Reshaping a nanobody against Csx3

Csx3 is a CRISPR-associated protein from bacteria. The site considered here combines a short helix, the strand leading into it and several nearby loops.

The target sequence is: MQNKIEIDLSNIFKTISCTNAKLSDLDQYIDMVLEQAGEGNEITLTGAAPIWLYLKIAHALHGKAKRLLYSAPGQGISDFEVFNHDPN

The binder is a 119-residue nanobody that starts as: QVQLAETGGGLVQPGGARTLSCAASESITSFYSIGWYRQAPGKPRELVAEIDYDGIITYGDSLKGRFTISRDNAANTVNLQMNNLAPEDTALYYCNALVYGLDDYYAYWGQGTQVTVSS

Predicted complex (target, then binder):
Amino acid sequence: MQNKIEIDLSNIFKTISCTNAKLSDLDQYIDMVLEQAGEGNEITLTGAAPIWLYLKIAHALHGKAKRLLYSAPGQGISDFEVFNHDPN
Amino acid sequence: QVQLAETGGGLVQPGGARTLSCAASESITSFYSIGWYRQAPGKPRELVAEIDYDGIITYGDSLKGRFTISRDNAANTVNLQMNNLAPEDTALYYCNALVYGLDDYYAYWGQGTQVTVSS
Repeated sequence: MQNKIEIDLSNIFKTISCTNAKLSDLDQYIDMVLEQAGEGNEITLTGAAPIWLYLKIAHALHGKAKRLLYSAPGQGISDFEVFNHDPN
Repeated sequence: QVQLAETGGGLVQPGGARTLSCAASESITSFYSIGWYRQAPGKPRELVAEIDYDGIITYGDSLKGRFTISRDNAANTVNLQMNNLAPEDTALYYCNALVYGLDDYYAYWGQGTQVTVSS
């Protein structure tokens, strides 16, 4: 069964780093995200986090997630699909 | 540097109510978000409630509609009304602010206020 999992990147960096996201902590952010994401699931990324963290996390999920979406409620855009590995 | 000070914690009986207050050292209208997290012994910190700069409120999944967050921009405070408290609500409650600047997000935390619900 494919699960739908939402990962809030502000919670990721707040759990690992004291104040702000740091590139030196990136491996820890990735490990935490991959543990939450599992394999073959639908992942939605959300949360107040820097652009570089979104890019690095999305790249890390490419080999694990079946489908990746972005959600930014209140920012005037609809959720959108970043990638989808499902056949047509 | 943002400083946050929580008040209102203490011992409460099951089914009781309590209001927590967080006073900020800077105008809360300049924050990306402000709200409350809690950490029970042996558990990770979890979101309780937050209000973003547009006034959109997010509540944590485990609250079952028992908590209400509000802000007072003139008093520079954010309040958490907690109703029908149960032993599982026992935790250290932290005020958290998120500030956007220099293409980054900076989290600031208060010292926390303990809420203990007697079993």

Every structure and binding outcome below comes from computation, and none has been measured. Residues are numbered sequentially along each chain, without an antibody numbering scheme.

In the starting model, the binder's CDR3 loop lies along the target. Its D104 hydrogen-bonds to target N20, Y105 rests on target A48, A49 and P50, and Y106 lies against target T19 and N20. Binder A107 touches target K14 and shares a backbone hydrogen bond with T19. The binder also meets K14 through W109 and through hydrogen bonds from N96 and Y37, the last of which reaches target N11 too. In CDR1, Y32 sits on target A48.

Each variant is built from the best design so far, called the parent, and compared with it. All replacements are in the binder.

A first pass, with D104W, seems to hurt predicted binding badly. The aspartate hydrogen-bonds to target N20, whereas the tryptophan variant has no reliable placement. A bulky ring is probably a poor substitute for that small polar partner.

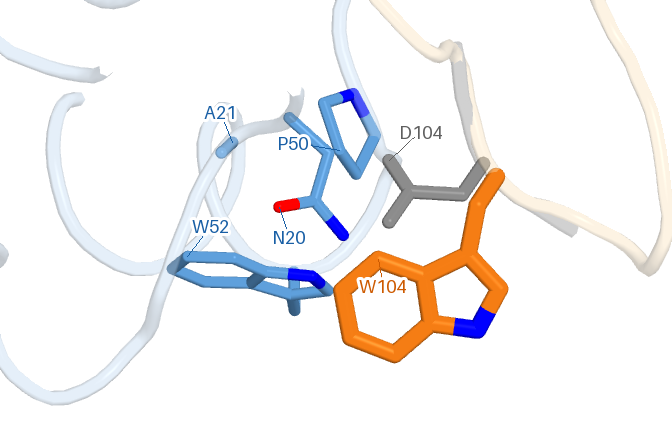
D104W near target N20, A21 and P50, with the old side chain gray, the new one orange and target residues blue. Here and below, any dashes link polar atoms that lie close in one sampled model; only those that persist from model to model count as bonds in the text.

For the A107L variant, predicted binding deteriorates sharply. Alanine sits against target K14 with its backbone bonded to T19, and with leucine the model cannot settle on a complex. Backbones this close may leave little room for a larger side chain.

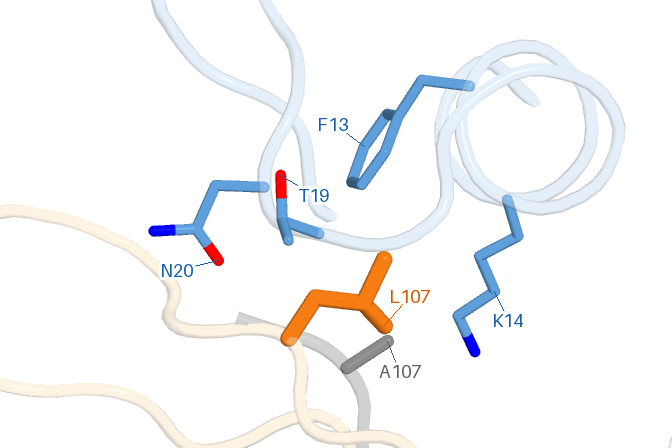
A107L beside target F13, K14, T19 and N20.

In the T29D variant, modelled binding is about as strong as in the parent. Neither residue at this CDR1 position keeps contact with the target. A salt bridge appears elsewhere, between binder E50 and target K14, but brings no evident gain, and the parent stays.

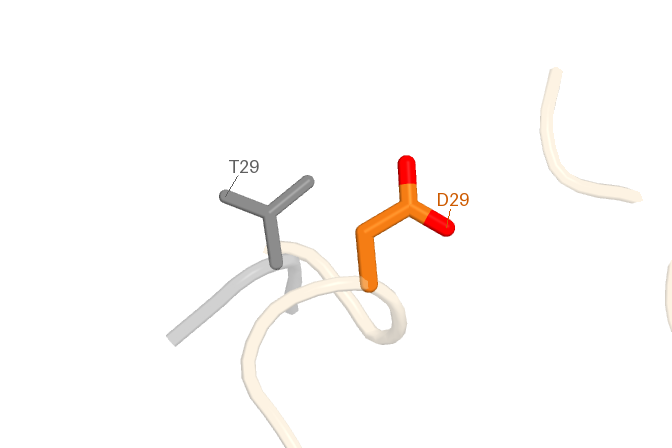
T29D, with no target residue close enough to draw.

When it comes to Y32R with Y106N, computed binding gets much worse. The tyrosines cover target A48 and the T19 and N20 stretch, respectively, and their polar replacements leave the docking uncertain. Either change could be responsible.

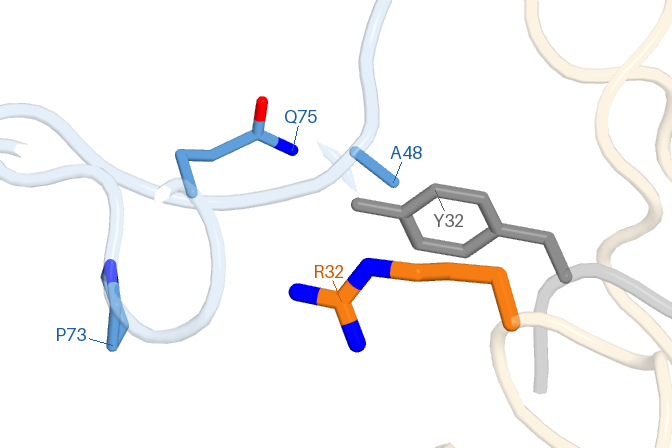
Y32R near target A48, P73 and Q75.

Built into the parent, L102N and Y106I roughly preserve predicted binding. Position 102 has no lasting contact either way, while isoleucine only grazes target T19 and N20, and binder N96 gains packing against K14. The ring at 106 thus looks dispensable, though the pair is not kept.

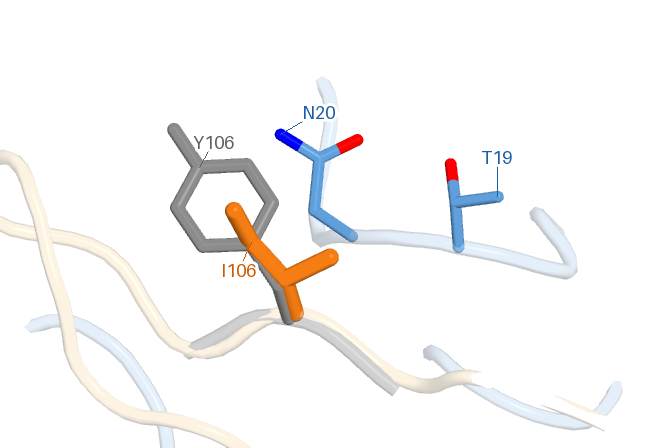
Y106I beside target T19 and N20.

Y105R seems to do serious harm to modelled binding. Tyrosine lies across target A48, A49 and P50, and arginine yields no dependable complex. This nonpolar patch plausibly suits a flat ring better than a flexible, charged chain.

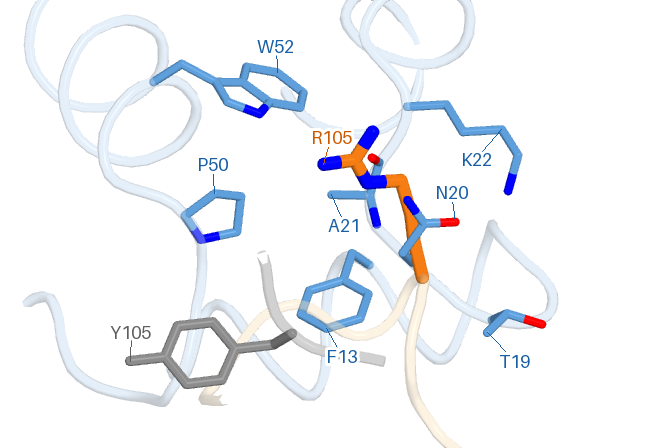
Y105R laid onto the parent's pose, near target F13, N20 and P50.

For Y105H with Y106F, binding is expected to deteriorate greatly. Both positions remain aromatic, yet their packing on the target's A48 to P50 patch and on T19 and N20 gives way to an unresolved arrangement. Since 106 has tolerated isoleucine, the smaller, more polar histidine is the likelier cause, though it is not tested alone.

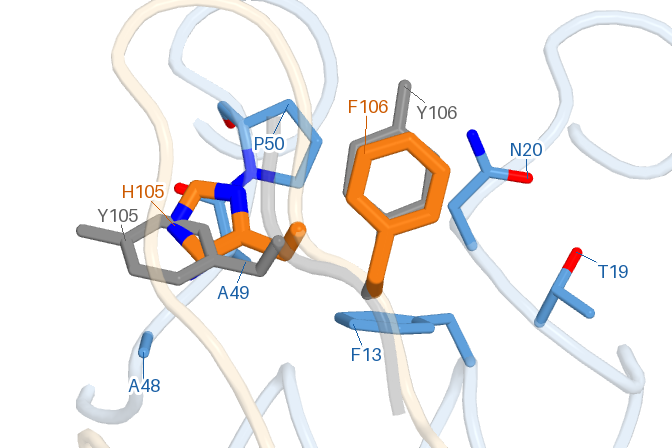
Y105H and Y106F with target T19, N20, A48, A49 and P50.

In the Y105T variant, predicted binding is far weaker than in the parent. No trustworthy pose emerges, perhaps because threonine is too short to span target A48, A49 and P50 as tyrosine does.

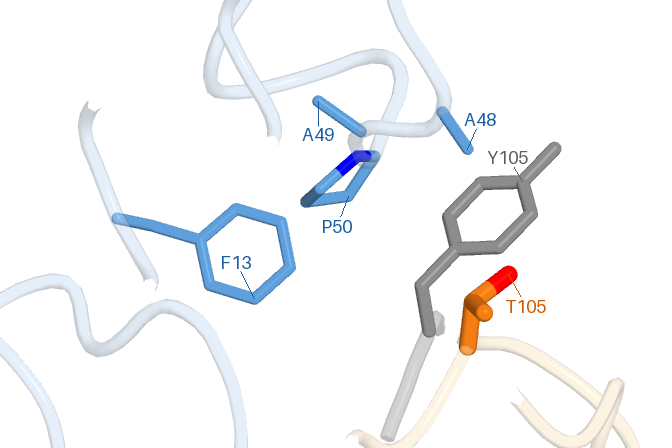
Y105T laid onto the parent's pose, beside target F13, A48, A49 and P50.

With Y53R and D54E together in CDR2, computed binding gets better. Both old residues brush target G74. Afterward E54 still does, while R53 has no steady partner, so the local contacts explain little. Elsewhere, binder Y37 gains packing on target T15 and binder E50 forms a salt bridge with K14, which may reflect a small shift in seating. This variant becomes the parent.

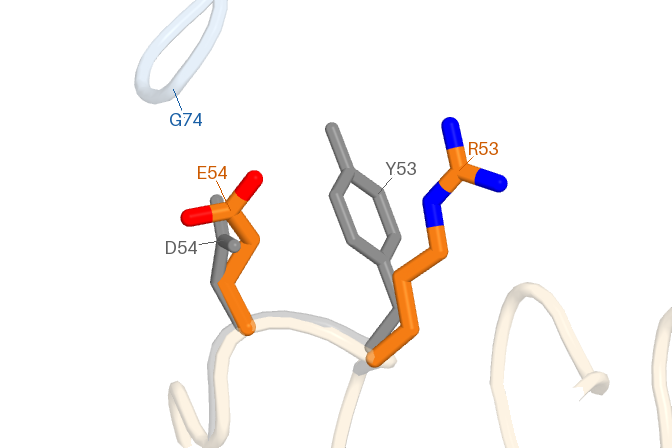
Y53R and D54E near target G74, with the old binder laid onto the new pose.

Introduced into this parent, Y105M, Y106R and A107Y greatly loosen modelled binding. The old residues touch target A48, A49, N20, K14 and T19, and the rewritten stretch cannot be placed with confidence. The loss cannot be assigned to any one replacement.

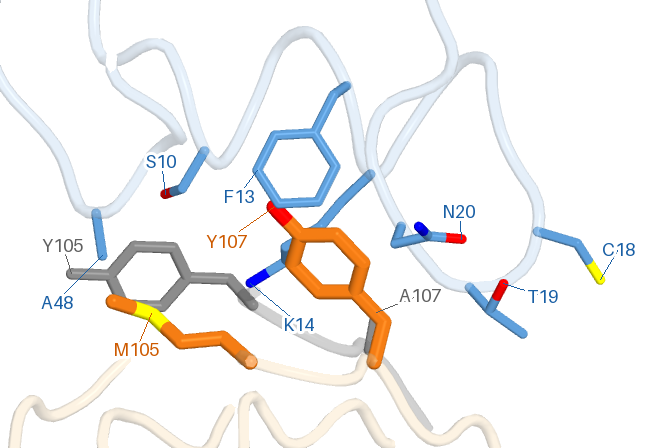
Y105M and A107Y laid onto the parent's pose, near target F13, K14, T19 and A48.

A pass with Y105W, Y106T and A107D seems to hurt predicted binding severely. The same CDR3 contacts are at stake, and again no convincing complex forms. Having a large aromatic at 105 is not enough in this combination.

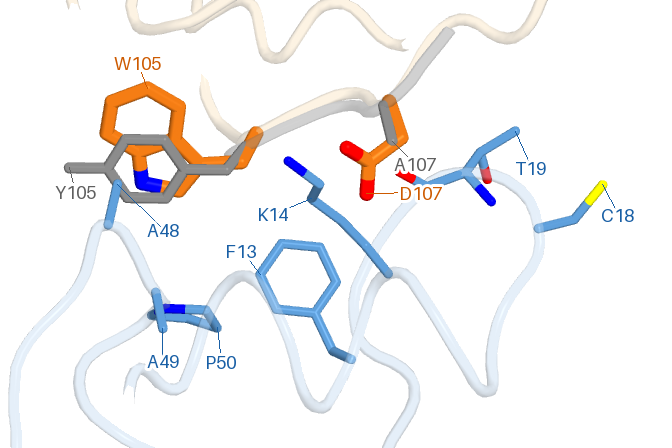
Y105W and A107D laid onto the parent's pose, near target K14, T19, A48 and P50.

For A107Y alone, computed binding deteriorates steeply. Alanine's close fit against target K14 and T19 is exchanged for an uncertain placement. Together with the leucine result, this suggests that position 107 has no space for bulk.

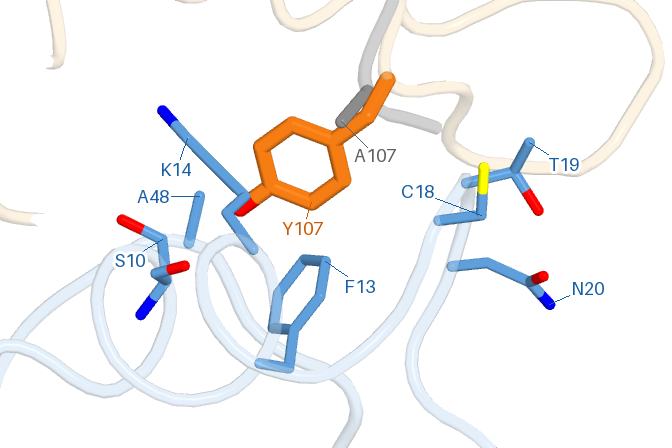
A107Y laid onto the parent's pose, among target F13, K14, C18 and T19.

In the D52K variant, predicted binding is far stronger than in the parent. This CDR2 aspartate has no stable target contact, but lysine forms a salt bridge with target D8. Reversing the charge and lengthening the side chain probably supplies an attraction that aspartate cannot. Binder E50 also gains a hydrogen bond to target N11, and binder I56 settles on target P73. D52K is carried forward.

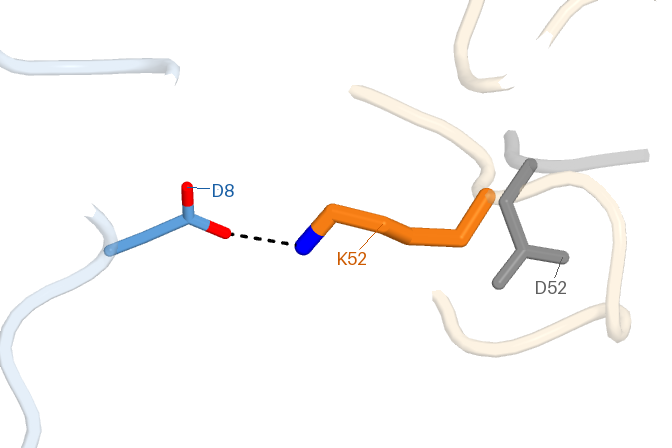
D52K beside target D8.

When S33D, G101E and Y106I come together, modelled binding gets better. In CDR1, S33 only skims target K14, whereas aspartate forms a salt bridge with it and hydrogen-bonds to target S10. Position 101 still has no steady contact, isoleucine keeps the packing on target N20, and binder E54 now leans on target P73. D33 offers the most obvious explanation, but no variant isolates it. All three replacements join the parent.

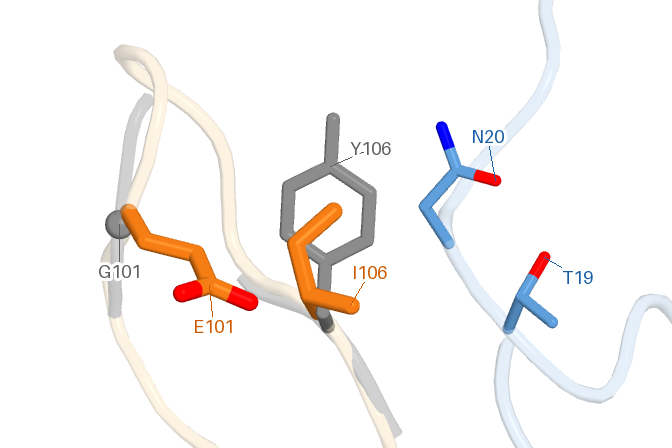
Y106I and G101E, shown with target T19 and N20.

Added to that parent, L98P and I106V loosen predicted binding drastically. In CDR3, L98 rests on target F13 and I106 on N20, while the variant has no well-defined position on the target. Proline may distort the backbone and valine offers less packing surface, but their effects cannot be separated.

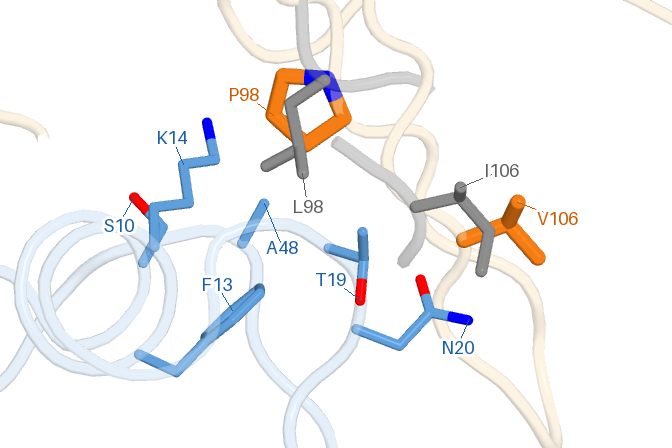
L98P and I106V near target F13, K14, T19 and N20.

Y105K seems to hurt computed binding. Lysine still lies against target A48 and A49 but loses tyrosine's contact with P50, and new packing of binder E54 on target G74 does not make up the difference. The complex remains defined, possibly because this parent has more support outside CDR3.

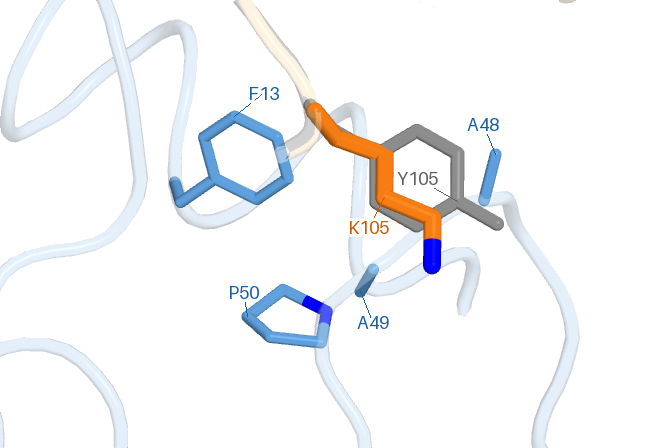
Y105K beside target F13, A48, A49 and P50.

For N96D with Y105L and A107M, binding is predicted to deteriorate heavily. D96 makes a salt bridge with target K14 in place of asparagine's hydrogen bond and packing, and binder L98 now touches K14 as well. However, L105 misses target P50, and M107, though still against K14 and T19, trades the backbone bond with T19 for one to N20. Binder D33, Y37 and D104 also lose their hydrogen bonds to target S10, K14 and N20, respectively. Together, the replacements appear to pull the interface out of alignment.

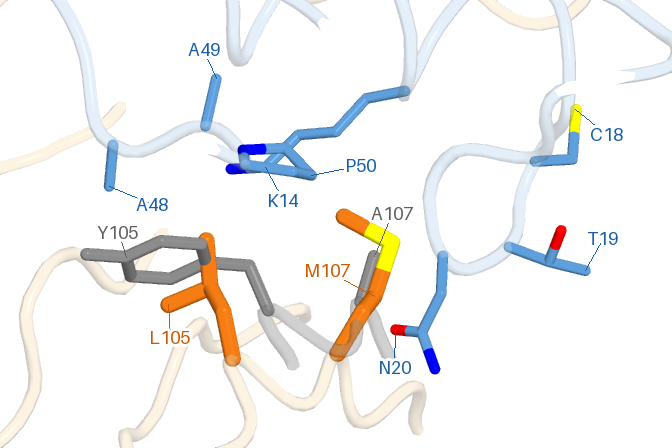
Y105L and A107M with target K14, T19, N20, A48, A49 and P50.

The best design overall carries S33D, D52K, Y53R, D54E, G101E and Y106I. It has a confidently modelled interface and is predicted to bind far better than the starting nanobody.

Its sequence is: QVQLAETGGGLVQPGGARTLSCAASESITSFYDIGWYRQAPGKPRELVAEIKREGIITYGDSLKGRFTISRDNAANTVNLQMNNLAPEDTALYYCNALVYELDDYIAYWGQGTQVTVSS

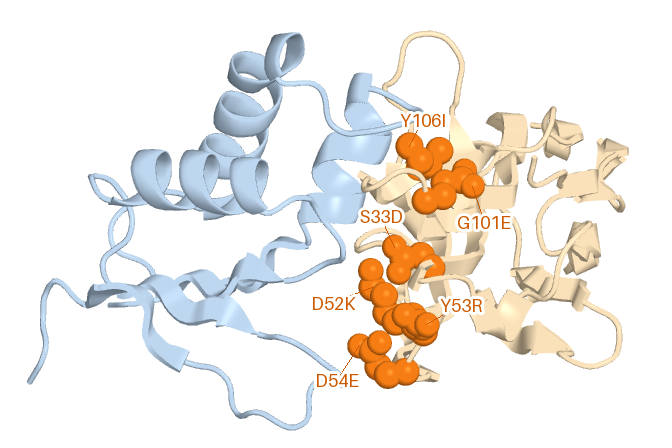
The final complex, with the target pale blue, the binder pale orange and side chains that differ from the start as orange spheres.

The predictions favor a binder that keeps its CDR3 fit. That means tyrosine at 105 over target A48, A49 and P50, a small alanine at 107 where the backbone meets target T19, and aspartate at 104 to bond with target N20. Position 106 accepts tyrosine or isoleucine. Binder Y32 and L98 add packing on target A48 and F13, though neither is tested alone.

Around that core, the models favor complementary charges and polar partners. Lysine at 52, facing target D8, gives the clearest gain. Target K14 is surrounded by the binder's acidic D33 and E50, hydrogen-bonding Y37 and N96, and aromatic W109, while binder E54 and I56 cover target P73. The changes to avoid, by these predictions, are bulk at 104 or 107, short or positively charged side chains at 105 and, less certainly, proline at 98.